# Designing an antibody Fv against a DUF4258 domain-containing protein

The starting design is an antibody Fv that sits across a helix, several strands and the C-terminal loop of a DUF4258 domain-containing protein from the Microgenomates group.

Target: MVLKIIFTKHAKEVKFPLLAKHGFRLTEANVVVAINSPDHEDKDTEPPNVIASKSFDRRHVLRVVYKKEGDIIKVITFYPAEKGRYY

Starting design: VH: EVQLLESGGGLVQPGGSLRLSCAASGFSLEIAPMSWVRQAPGKGLEWVSSIEPFADIKYYADSVKGRFTISRDNSKNTLYLQMNSLRAEDTAVYYCARYGEPFPGGDQSSVVWGQGTTVTVSS VL: QAVLTQPASLSASPGASASLTCTLRSGRSISKRLVYWYQQKPGSPPQYLLRYLSDSDKQQGSGVPSRFSGSKDASANAGILLISGLQSEDEADYYCMITVGFPEVFGGGTKLTVL

Every structure and binding outcome here comes from prediction, with no measurement behind it. Numbering runs sequentially along each chain. Binder residues are marked heavy or light, and all others belong to the target.

CDR-H2 gathers around Tyr79, with heavy Phe54 reaching Leu18 and Leu19 on the helix. In CDR-H3, heavy Phe103 rests against His22, Phe24 and Pro80. The light chain follows the target's tail, where light Arg51 pairs with Glu82 and light Glu104 with Arg85. Each variant is made from, and compared with, the best design so far, called the template.

1. What do heavy P53V, A55F and I57L do in CDR-H2? The variant ranks lower. Heavy Val53 still meets Tyr79, but heavy Phe55 lies against Ile76 and Thr77 instead. Heavy Leu57 only grazes Glu46, where isoleucine also reached Ile51 and Tyr79. The loop seems to fit less closely around Tyr79, though no single mutation can be blamed.

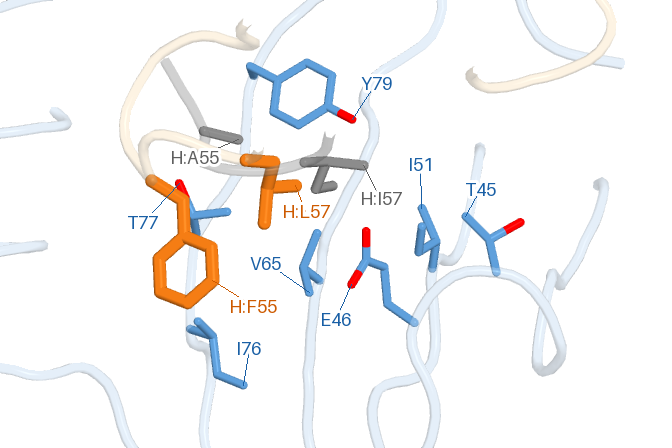
Heavy I57L and A55F near Glu46, Thr77 and Tyr79, with old side chains gray, new ones orange and target residues blue. The close-ups each come from a single predicted structure, whose polar contacts are dashed; only those that persist from model to model count as bonds in the text.

2. How do light D57N and G101N fare? They outperform the template in silico and are carried forward. In CDR-L3, glycine hardly reached Tyr86, whereas light Asn101 lies against it, adds a hydrogen bond between their backbones and forms another with Asp42. Light Asn57 remains at the edge of Arg58 and Arg59. The new bonds plausibly outweigh the contacts that heavy Pro102 loses with His60, Pro80 and Ala81.

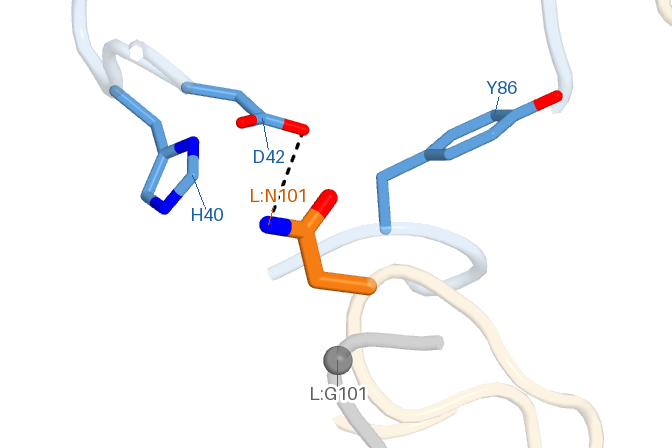
Light G101N beside His40, Asp42 and Tyr86.

3. What follows from heavy F54Y with light L53W and V100D? The set is predicted to be harmful. Heavy Tyr54 keeps the helix leucines but loses Pro80 and a backbone hydrogen bond to Lys15. Light Trp53 meets Gly84 in place of Lys83, and light Asp100 gives up valine's faint contact with the tail, perhaps leaving its charge without a partner.

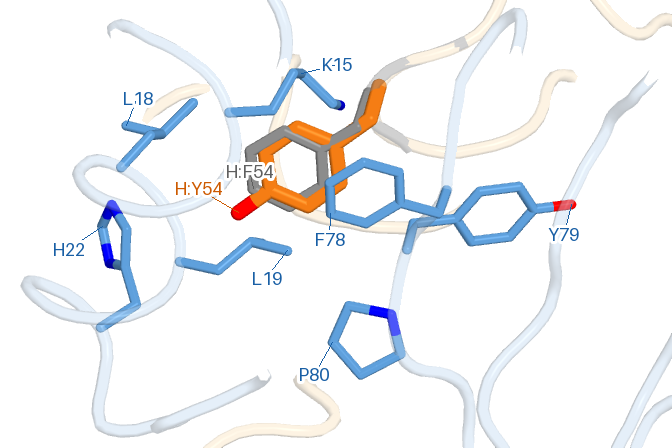
Heavy F54Y among Lys15, Leu18, Leu19 and Tyr79.

4. What happens with light R33T and F102E? This variant is predicted to bind more weakly. Light Arg33 lay against Tyr87 and light Phe102 against Tyr86, and neither replacement holds a lasting contact. A short threonine and a charged glutamate probably cover these rings poorly, despite a new hydrogen bond from light Arg28 to the Tyr87 backbone.

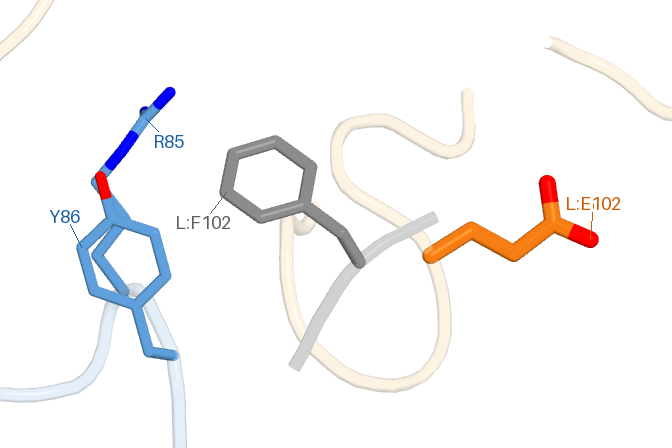
Light F102E next to Arg85 and Tyr86.

5. How does heavy F54Y do alongside light N57G and E104Y? The ranking is about the same, so the template stays. Heavy Tyr54 keeps most of phenylalanine's contacts, and light Gly57 has little to lose. Light Tyr104 replaces the salt bridge to Arg85 with a hydrogen bond, suggesting that a neutral polar partner can serve here.

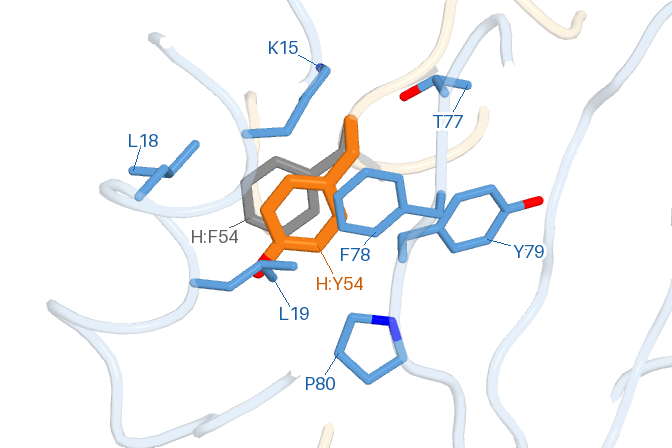
Heavy F54Y with Leu18, Leu19, Tyr79 and Pro80.

6. What is the effect of heavy Q108E and light K32R? They are predicted to be harmless, but bring no gain and are not kept. Heavy position 108 has no stable contact with either side chain, and light Arg32 skims Gly84 and Tyr87 as lysine did. Both are peripheral, which may explain the tolerance.

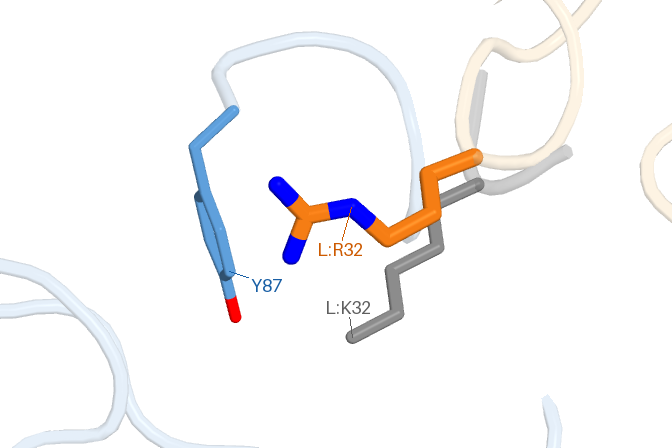
Light K32R near Tyr87.

7. Where do heavy E52H and P53W place the design? It ranks below the template. Heavy His52 preserves glutamate's contacts with Tyr79 and Tyr86, and heavy Trp53 reaches beyond Tyr79 to Leu19 and Pro80. Nearby, however, CDR-H2 loses contacts with Thr45, Glu46 and Thr77. Replacing a rigid proline with a bulky ring may displace the rest of the loop.

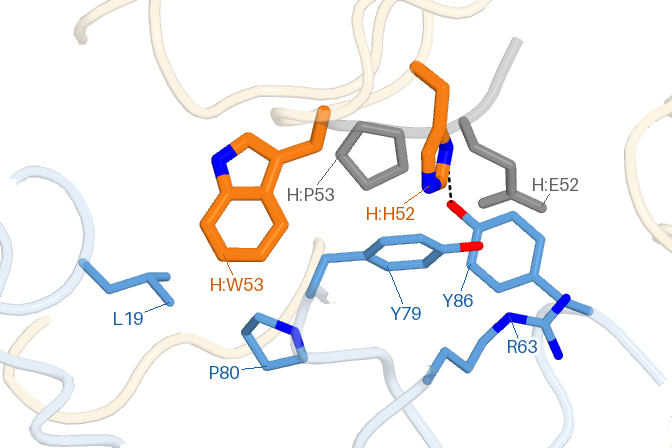
Heavy E52H and P53W among Leu19, Arg63, Tyr79 and Tyr86.

8. What comes of heavy E52I with light N101G? The pair is predicted to destabilize the complex. Heavy Ile52 still touches Tyr79 and Tyr86, but its hydrocarbon side chain cannot hydrogen-bond to the latter. Returning light position 101 to glycine removes its bonds to Asp42 and Tyr86. Both mutations take polar partners from Tyr86, a likely cost.

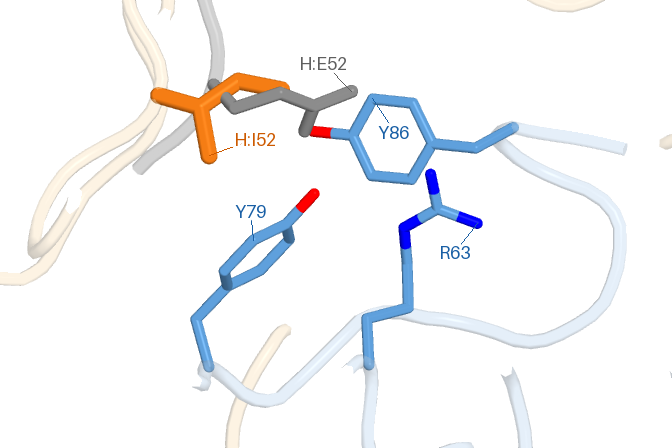
Heavy E52I beside Arg63, Tyr79 and Tyr86.

9. How do heavy E30Y and E52N compare with the template? They underperform in silico. Heavy Tyr30 gains a hydrogen bond to His10 and firmer contact with Leu18, but the shorter heavy Asn52 no longer reaches Tyr86. Heavy Phe54 also loses Leu18 and its backbone bonds to Lys15 and Thr77. The gains apparently fail to cover these losses.

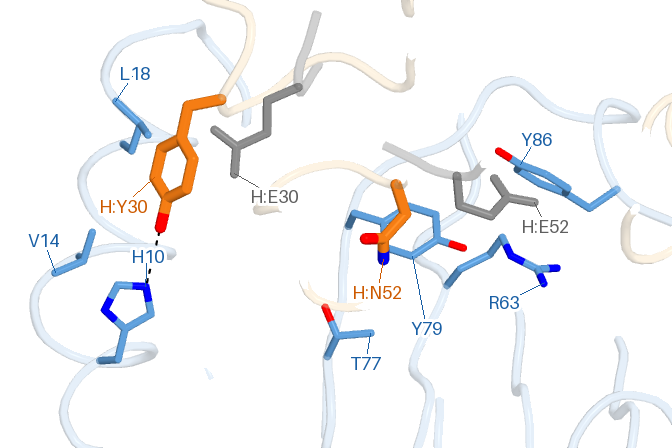
Heavy E52N and E30Y with His10, Leu18, Tyr79 and Tyr86.

10. What do heavy K58M and light N101L bring? Predicted binding is weaker. Heavy Lys58 only brushed Glu46, though methionine removes any charge attraction there. Light Leu101 is close to asparagine in size but lacks its amide, and loses hold of Asp42 and Tyr86. As with glycine, this suggests that polarity is useful at this position in this template.

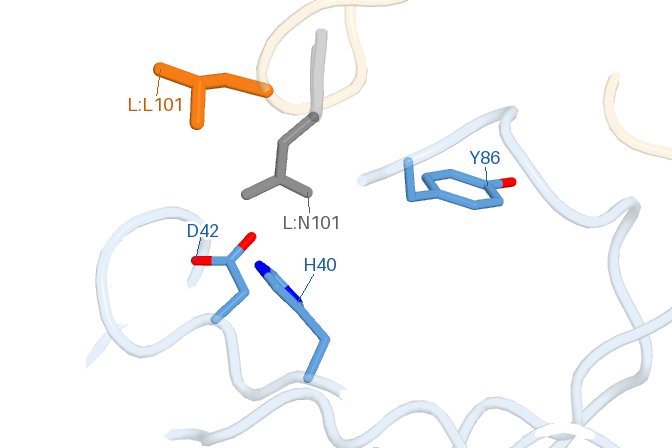
Light N101L near His40, Asp42 and Tyr86.

11. What happens when heavy F103Y joins light L34R and T99R? The variant ranks far lower. Heavy Phe103 nestled among Leu19, His22, Phe24 and Pro80, whereas tyrosine merely grazes His22, perhaps because its hydroxyl suits this largely nonpolar patch poorly. Light Arg34 bonds to the Lys83 backbone but loses leucine's backbone pairing with Gly84. Light Arg99 trades a hydrogen bond to the Arg85 backbone for a positive charge beside that arginine. Any of these could contribute.

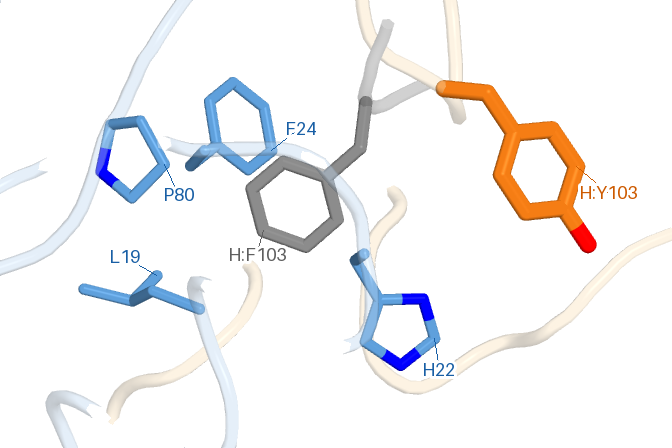
Heavy F103Y among Leu19, His22, Phe24 and Pro80.

12. How does the design respond to heavy G100A and light Y36I? Its rank is essentially unchanged, and the template stands. Heavy Ala100 stays marginal to Glu82, while light Ile36 loses tyrosine's hydrogen bond to it. That bond may be dispensable, or offset by heavy Pro102 settling against Pro80 and Ala81.

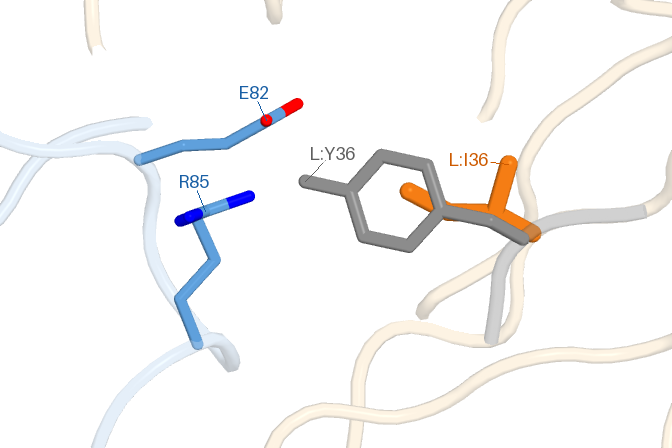
Light Y36I beside Glu82 and Arg85.

13. What results from heavy Y99T and P102F with light R51K? They are predicted to stabilize the complex, and the variant becomes the template. Where proline just brushed His60, heavy Phe102 spreads over Tyr79, Pro80, Ala81, Glu82 and Arg85. Heavy Thr99 hydrogen-bonds to Arg85, which tyrosine scarcely met. In the framework, light Lys51 keeps the Glu82 salt bridge without arginine's closeness to the like-charged Arg59. Heavy Glu52 gains a salt bridge to Arg63, although light Asn101 loses its hydrogen bonds. Fuller packing and better charge placement may both help.

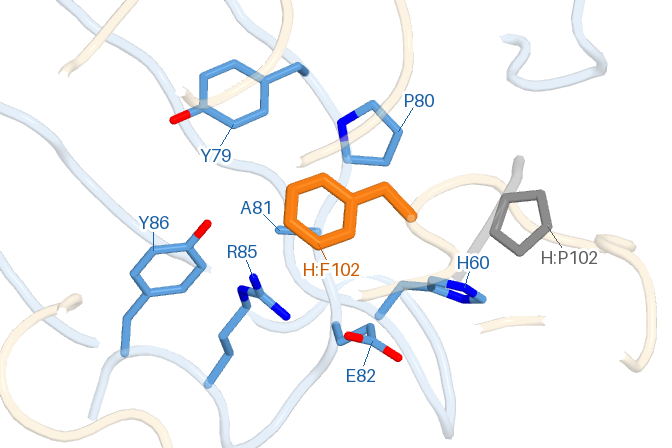
Heavy P102F near Tyr79, Pro80, Glu82 and Arg85, with the old binder laid onto the new pose.

14. How do heavy E52I and F103P fare? Together they are predicted to be harmful. Heavy Ile52 still touches Tyr79 but forfeits the Arg63 salt bridge and the hydrogen bonds to Tyr79 and Tyr86. Heavy Pro103 hardly reaches His22 and Phe24 and leaves Leu19 and Pro80, so it is probably too small to replace the ring.

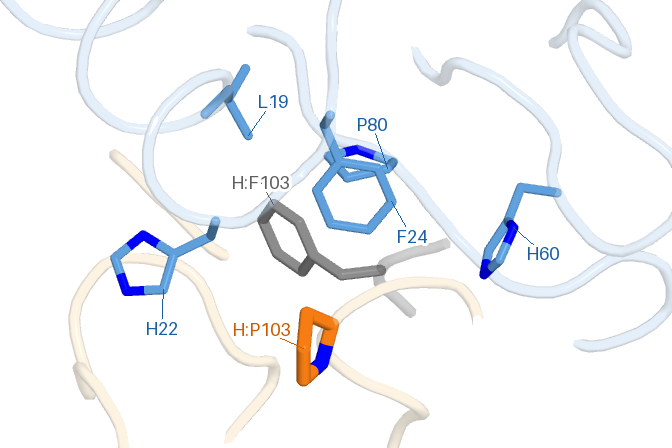
Heavy F103P with Leu19, His22, Phe24 and Pro80.

15. What do heavy P104V and light Y36W change? The variant underperforms in silico. Heavy Val104 keeps Phe24 but loses His60. Light Trp36 leans on Arg85 without the hydrogen bonds that tyrosine now makes to Glu82 and Arg85. Heavy Glu101 also comes close to the like-charged Glu82, and heavy Glu52 loses Arg63, suggesting a wider disturbance of the polar contacts.

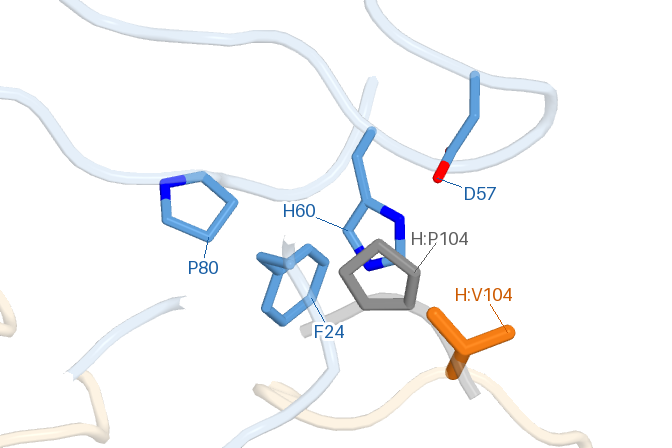
Heavy P104V near Phe24, Asp57 and His60.

16. Where do heavy E52I and F54G leave the design? It ranks lower. Isoleucine again removes the polar bonds of heavy Glu52, while heavy Gly54 has no side chain to lay against Leu18, Leu19 and Tyr79. Glycine may also loosen the loop, but the effects of the two mutations cannot be separated.

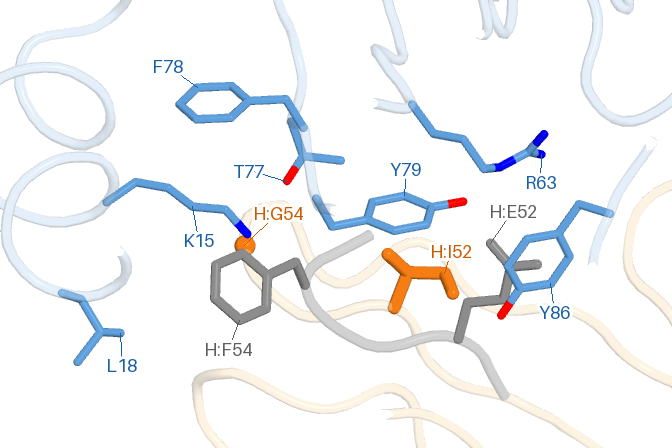
Heavy F54G and E52I among Leu18, Arg63, Tyr79 and Tyr86.

17. What is the effect of heavy F54V with light R33K? The variant is predicted to bind more tightly and becomes the template. Heavy Val54 keeps nonpolar contact with Leu18 and Tyr79, loses Leu19, and rests against Lys15 in place of a backbone bond. Light Lys33 gives up arginine's bond to the Tyr86 backbone and only skims Gly84 and Tyr87. These contacts do not readily explain the gain.

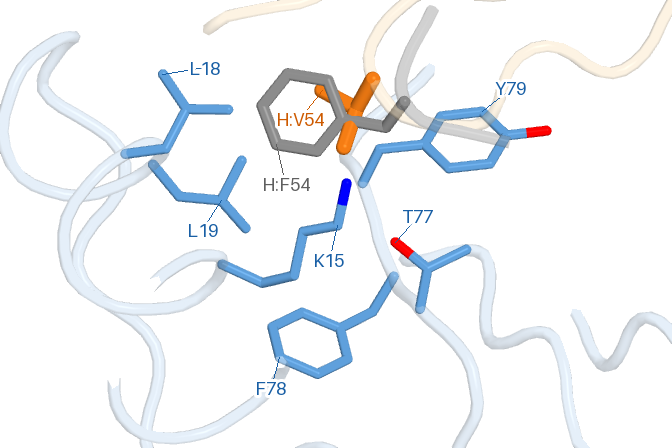
Heavy F54V beside Lys15, Leu18, Leu19 and Tyr79.

Variant 17 is the best design overall. It ranks far above the start and has a confidently predicted interface. It carries heavy F54V, Y99T and P102F with light R33K, R51K, D57N and G101N.

Final design: VH: EVQLLESGGGLVQPGGSLRLSCAASGFSLEIAPMSWVRQAPGKGLEWVSSIEPVADIKYYADSVKGRFTISRDNSKNTLYLQMNSLRAEDTAVYYCARTGEFFPGGDQSSVVWGQGTTVTVSS VL: QAVLTQPASLSASPGASASLTCTLRSGRSISKKLVYWYQQKPGSPPQYLLKYLSDSNKQQGSGVPSRFSGSKDASANAGILLISGLQSEDEADYYCMITVNFPEVFGGGTKLTVL

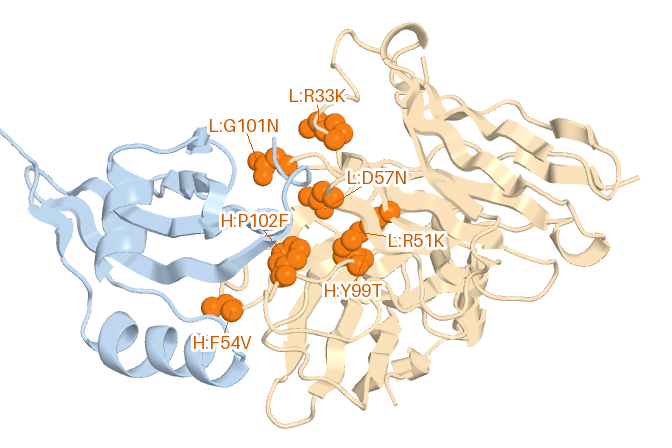
The final complex, with the target pale blue, the binder pale orange and side chains that differ from the start as orange spheres.

What does this target want from a binder? Since the mutations come in groups, each preference is an inference. In the heavy chain, the predictions favor glutamate at 52, facing Arg63, Tyr79 and Tyr86; every variant that replaces it ranks lower. They favor compact nonpolar neighbors around Tyr79, namely heavy Pro53, Val54, Ala55 and Ile57. They also favor phenylalanine at heavy 102, along Pro80 to Glu82, and at heavy 103, against Leu19, His22 and Phe24, with heavy Pro104 beside it.

Along the tail, the favored partners are mostly polar: light Lys51 for Glu82, and heavy Thr99, light Thr99 and light Glu104 for Arg85. Light Tyr36 bridges both residues, and light Leu34 pairs with the Gly84 backbone. Light Asn57 ends up bonded to Arg58 and Arg59, while the early bonds of light Asn101 do not persist.

The predictions disfavor variants that add bulk at heavy 53 or 55, strip the side chain from heavy 54, replace heavy Phe103, or crowd Arg85 with positive charge. A new contact is best judged together with what its neighbors lose.